# Side-chain swaps in a minibinder against a bacterial globin

The target was a globin from Pseudomonadota, possibly one domain of a longer protein. The site comprised its N-terminus, a stretch of loop, and neighbouring helices bearing aromatic, aliphatic and polar side chains.

Target sequence: MQNPHFEMLGGEEPIKNLVERFYFYMTTLPEAAGIRSMHEADLTHTKQVLVKFLVEWLGGPKVYSSERGHPRLRQKHLPFSIGEAERDAWMLCMKRAMDDVVPNDKLKQQMEQAFFKTADFIRNDR

The starting design was a 66-residue minibinder that met this site through two helices and the loop between them.

Starting sequence: NMIITKQDLKEIKRRMKENKAIIKRRKKKEDITYDDIFEDSKAQFDYGWLKPFYKEYYKIYKAQLQ

The predicted pose of the binder on its target:
């Protein structure tokens, strides 16, 4: 049984839009300046990676995990300090992006809950 | 029009157990890679939607028996 959310959302194009909106907010919101500075100046590759991540994460084609073992995916988690402020900034950007792109409230809430757990899991300020 | 079988329920439960095991295993790891983040994030998301999905399918299955 396949996760149905990729098809429910409408495939890859809404996911590309979500990623564009997410990084738009990360670039423009003062609250996100810290996490923005942790990214390369040119976000082209960063966006492509996140699109692949979300496509597979929502039950689409396995375009992310098919590169398992690739040097990029084996990089250790960020050397930066990730605390509550960084988690909350990441969530703010994602919540606003989802409000722009994801019309289904139930799907949006499920995505938000999972994103929060992952973002909180990444924290290294404990 | 979809008939829910006992095997369908077993498969959903098997997937829930698999995802829970992934989450538990990741809590023990000291060096987290981007692969680890993806695997944990996906397991968290899949467990989150499979659980209420199982409950809904279980209700439909029980109704079919009556």

All structures and outcomes were computed rather than measured, and may be mistaken. Each candidate carried one swap in the binder and was compared with the running best from which it was made.

## 1. Y34D

Per the model, Y34D probably did not alter affinity for the target. Binder Tyr34, early in helix 2, had rested on target Leu73 and Gln75 and formed a backbone hydrogen bond with the latter. Aspartate kept only Leu73, suggesting that the ring was dispensable. The starting design remained the running best.

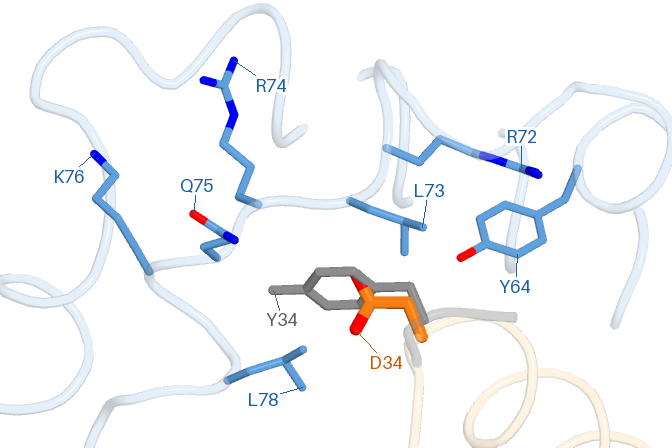
Y34D near target Leu73 and Gln75, with the old side chain gray, the new one orange and target residues blue. Each close-up shows one of several predicted models, with close polar atoms joined by dashes; the text follows the consensus of the predictions, so the two can differ.

## 2. D40F

For predicted binding, D40F was highly beneficial. In helix 2, aspartate had touched only target Phe121, whereas phenylalanine also reached Lys117 and Thr118. The gain plausibly came from replacing a carboxylate, which is costly to bury, with a broad nonpolar face. This candidate became the running best.

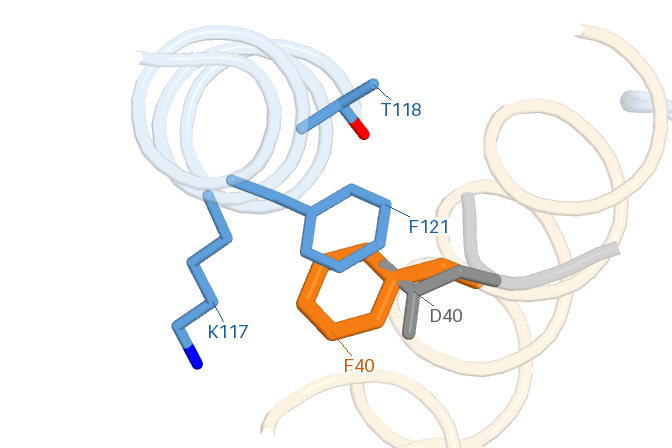
D40F beside target Lys117, Thr118 and Phe121.

## 3. W49R

Against the target, W49R made for a far worse predicted binder and was dropped. Binder Trp49, in helix 2, had covered the target's N-terminus from Met1 to His5. The arginine variant could not be placed reliably, perhaps because a flexible, charged chain could not replace the flat indole surface.

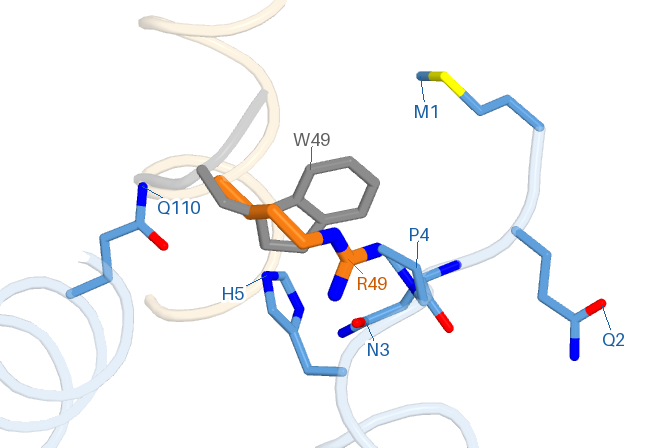
W49R laid onto the earlier design's pose, beside target Met1 to His5.

## 4. F45R

F45R likely disfavored complex formation, by a large computed margin, and was rejected. Binder Phe45 had projected from helix 2 into a largely nonpolar pocket of target His5, Trp57, Leu58, Leu107, Gln110, Met111 and Ala114. Arginine left the binding arrangement uncertain, consistent with the cost of burying a charge there.

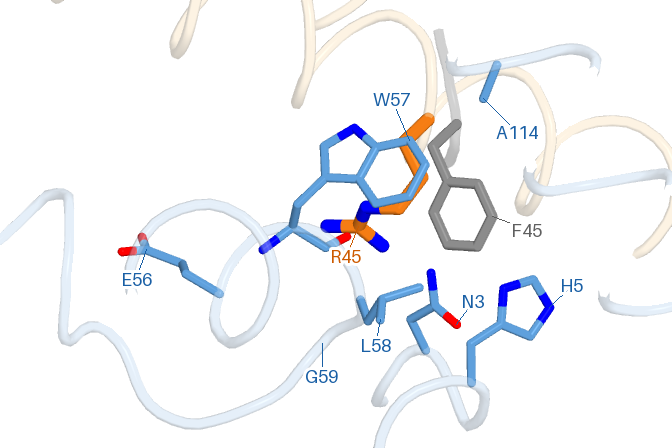
F45R near target His5, Trp57, Leu58 and Ala114.

## 5. F38Y

Per the model, F38Y probably lowered affinity, so phenylalanine stayed. Both rings reached from helix 2 to target Phe53, Glu56, Trp57 and Tyr64. The binder's loop contacts shifted, costing Asp31 its salt bridge to target Lys76. The added hydroxyl may have been awkward to accommodate, although the local contacts did not show why.

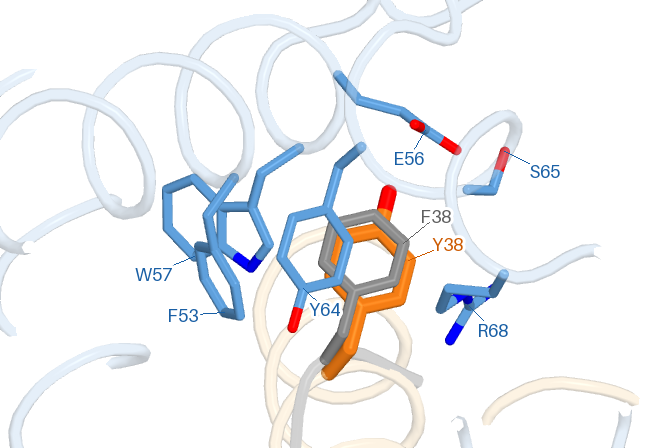
F38Y among target Phe53, Glu56, Trp57 and Tyr64.

## 6. F38V

For modelled binding, F38V was very harmful and was discarded. Where binder Phe38 had nestled among the target's aromatic rings, valine yielded no trustworthy complex. Its short, branched side chain presumably left that space unfilled.

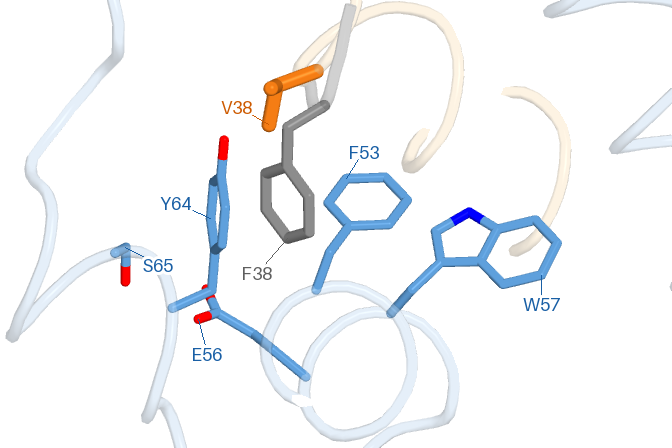
F38V near target Phe53, Trp57 and Tyr64.

## 7. P52Y

P52Y made for a worse binder in the prediction and was not kept. In helix 2, proline had only grazed target Gln110, while tyrosine lay against target Lys106. Losses elsewhere, including the hydrogen bond from binder Ser41 to target Thr118 and the contact of binder Trp49 with target Pro4, may have outweighed the new packing.

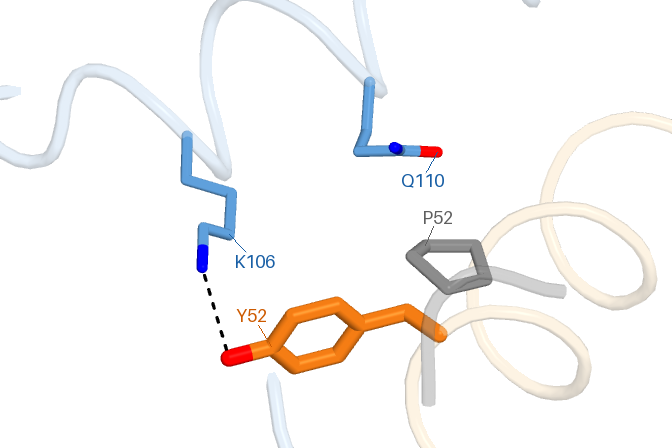
P52Y beside target Lys106 and Gln110.

## 8. F38Q

F38Q was predicted to disfavor complex formation strongly, and the running best stood. Glutamine still reached target Phe53 and Tyr64 but lost the ring's contacts with Glu56 and Trp57. A polar amide was apparently a poor substitute within this aromatic cluster.

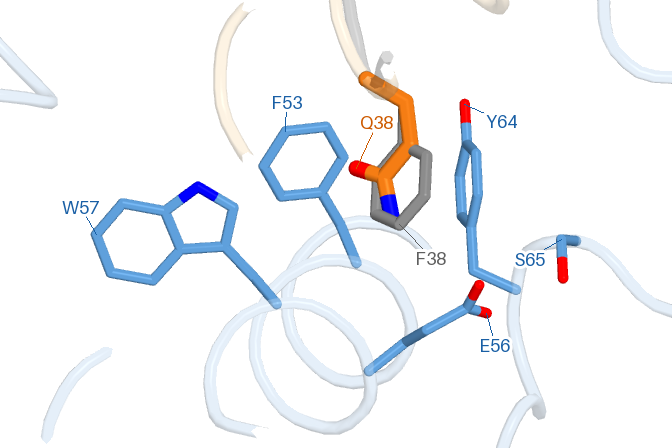
F38Q among target Phe53, Glu56, Trp57 and Tyr64.

## 9. R26L

Per the model, R26L probably boosted affinity, and it joined D40F in the running best. Both side chains reached from helix 1 to target Phe121, but leucine may have offered that ring a better, uncharged partner. Contacts also rearranged nearby: binder Tyr34 gained a backbone hydrogen bond with target Arg74, and binder Asp31 lost its salt bridge to target Lys76, which thus seemed inessential.

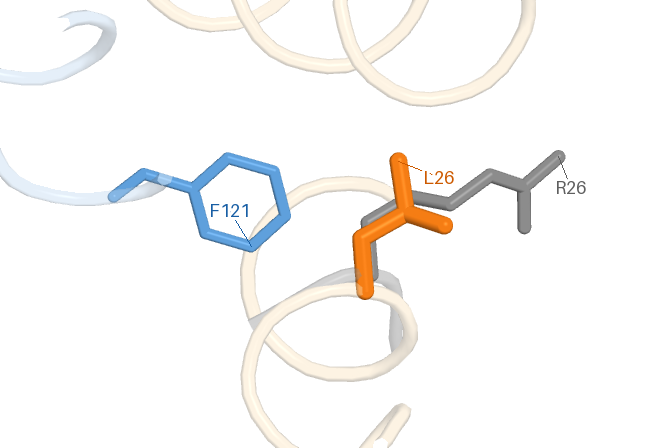
R26L beside target Phe121.

## 10. S41F

For predicted binding, S41F was severely harmful, so serine stayed. Binder Ser41, in helix 2, had sat against target Trp57 and Thr118, hydrogen-bonding to the former. Phenylalanine added contacts with target Ala114 and Phe115 but gave up that bonding and probably crowded a tight space.

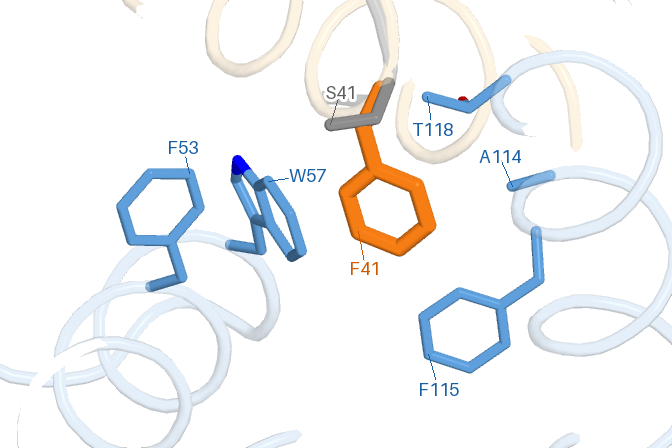
S41F among target Trp57, Ala114, Phe115 and Thr118.

## 11. L26F

Against the target, L26F made for a worse modelled binder and was set aside. Phenylalanine touched target Phe121 as leucine had, and binder Ile37 gained a contact with target Phe53. The contacts did not explain the decline.

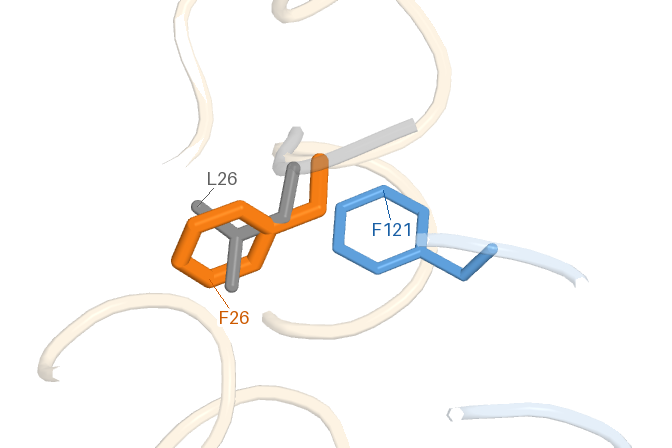
L26F beside target Phe121.

## 12. K27R

K27R likely left modelled complex formation unaffected and was not adopted. Lysine and arginine alike only brushed target Phe121 from helix 1. The swap preserved a positive charge at the rim of the interface, where it presumably mattered little.

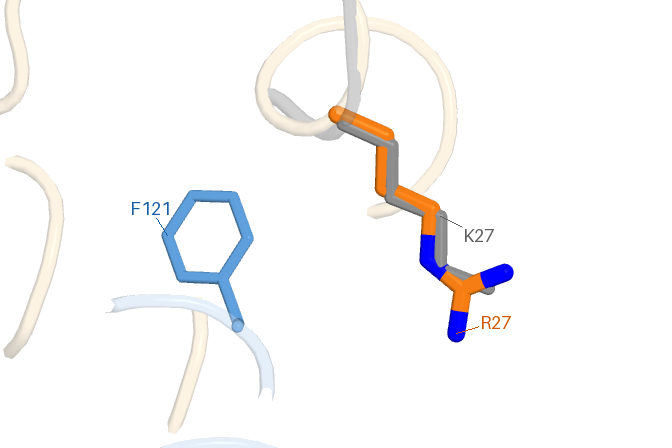
K27R near target Phe121.

## 13. F53L

Per the model, F53L probably boosted affinity, and it was carried forward with D40F/R26L. Late in helix 2, leucine retained the ring's contact with target Met1, which gained packing from binder Arg15 and lost it from binder Ile12. The smaller side chain may have let the methionine settle more comfortably.

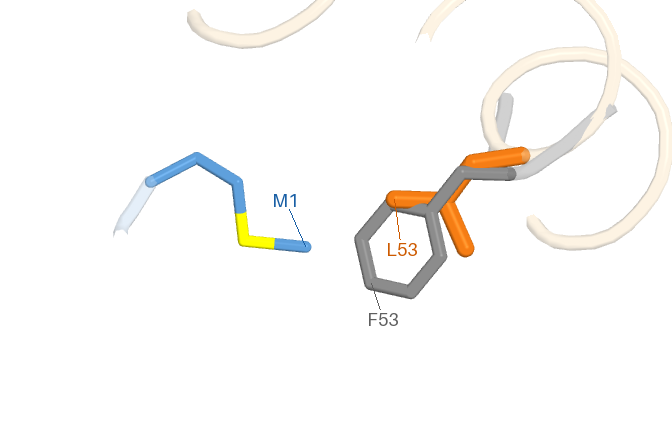
F53L beside target Met1.

## 14. R15Q

For computed binding, R15Q was inconsequential, and arginine stayed. In helix 1, glutamine preserved both the packing against target Met1 and the hydrogen bond to its backbone, so the charge appeared unnecessary. Binder Leu26 lost contact with target Phe121 without evident cost.

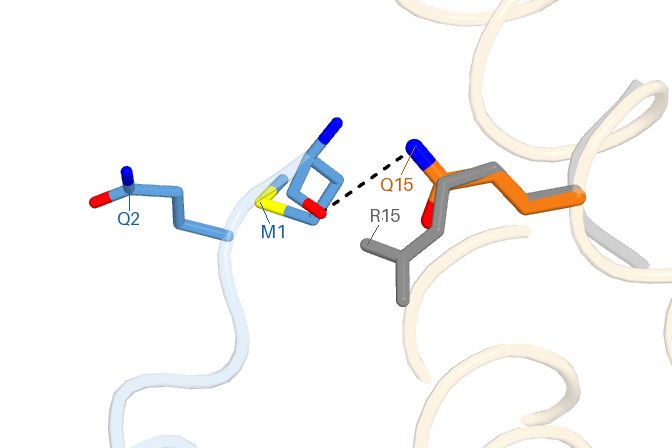
R15Q beside target Met1 and Gln2.

## 15. F40L

F40L made for a much worse predicted binder and was rejected. Binder Phe40 had spanned target Thr118 and Phe121, whereas leucine reached only Phe121. Neighbouring contacts also lapsed, including that of binder Ile32 with target Ile122. Hydrophobicity alone seemed insufficient at this position.

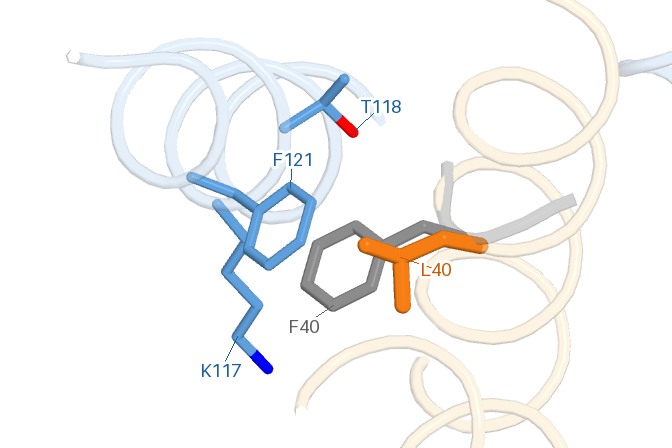
F40L beside target Lys117, Thr118 and Phe121.

## 16. S41L

S41L likely disfavored complex formation, with a large predicted loss, and was dropped. Leucine kept the backbone hydrogen bond to target Trp57 and added contacts with target Phe53, Ala114 and Phe115, but forfeited the hydroxyl's bonds to target Trp57 and Thr118. As with phenylalanine, extra packing apparently could not replace a small polar group.

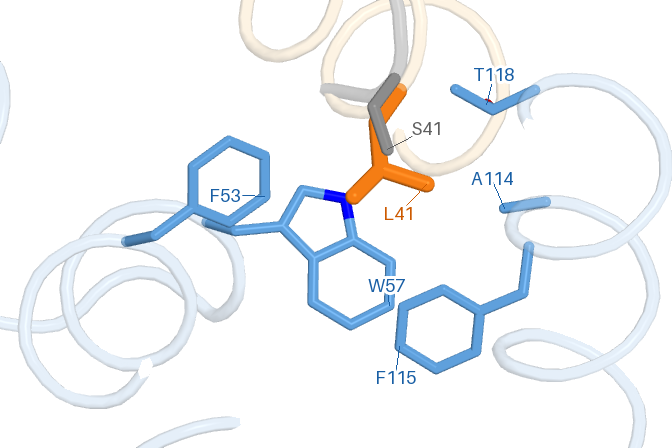
S41L among target Phe53, Trp57, Ala114, Phe115 and Thr118.

## 17. F45D

Per the model, F45D probably lowered affinity sharply, leaving the running best unchanged. Aspartate hydrogen-bonded to target Asn3 but retained only Trp57 from the target pocket that the ring had filled. Both signs of charge had now fared badly here, pointing to a need for nonpolar bulk.

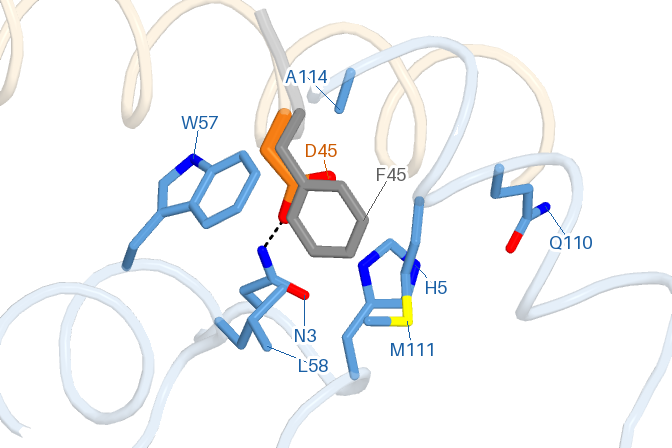
F45D near target Asn3, Trp57, Leu58 and Met111.

## 18. F40V

For predicted binding, F40V was harmful and was not retained. Like leucine, valine kept target Phe121 and lost Thr118. Binder Gln44, however, formed new hydrogen bonds to target Thr118, which might explain why the penalty was milder than for leucine.

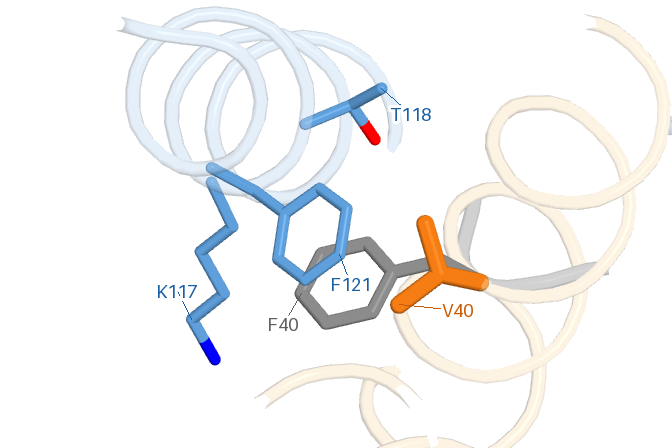
F40V beside target Lys117, Thr118 and Phe121.

## 19. L26F

L26F, now in a design carrying F53L, again made for a worse predicted binder, and leucine stayed. The contact with target Phe121 persisted, while binder Arg15 and Ile32 lost their packing against target Met1 and Ile122, respectively. These losses had not accompanied the earlier L26F, so a poorer fit of the rigid ring was only a tentative common cause.

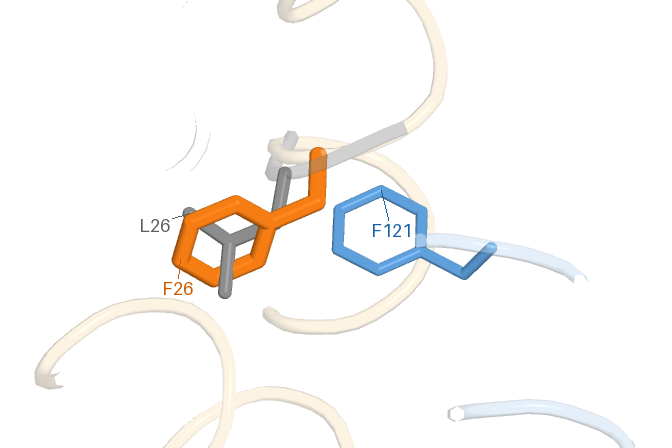
L26F next to target Phe121.

## The final design and the target's preferences

The best design overall carried D40F/R26L/F53L. Its predicted binding was far better than that of the start, and its interface was modelled with confidence.

Final sequence: NMIITKQDLKEIKRRMKENKAIIKRLKKKEDITYDDIFEFSKAQFDYGWLKPLYKEYYKIYKAQLQ

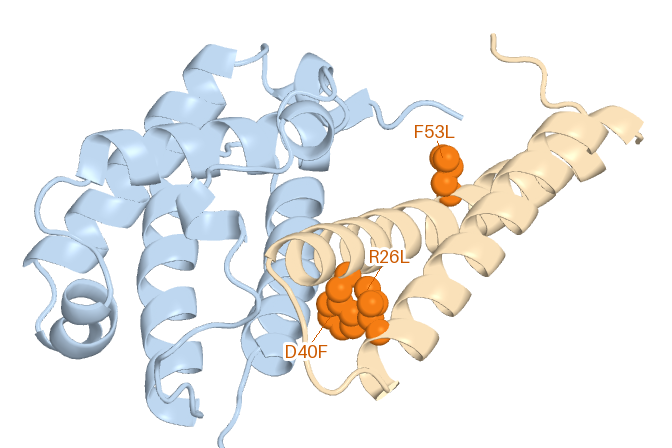
The final complex, with the target pale blue, the binder pale orange and the D40F/R26L/F53L side chains as orange spheres.

The predictions favored an interface carried by aromatic side chains on binder helix 2. They preferred phenylalanine at position 38 against target Phe53, Trp57 and Tyr64, at position 40 across target Thr118 and Phe121, and at position 45 in the pocket around target Leu58 and Met111. Binder Trp49 covered the target's N-terminus. Amid these rings, position 41 was best left as a small serine, hydrogen-bonded to target Trp57 and Thr118.

Toward the edges, the predictions favored leucine over phenylalanine at binder positions 26 and 53, facing target Phe121 and Met1, respectively. Binder positions 15, 27 and 34 each tolerated the one swap tried. The changes to avoid in the binder were charged residues at 26, 40, 45 or 49, aliphatic or more polar replacements for Phe38 and Phe40, tyrosine at 52, and nonpolar bulk at 41, even where it added contacts.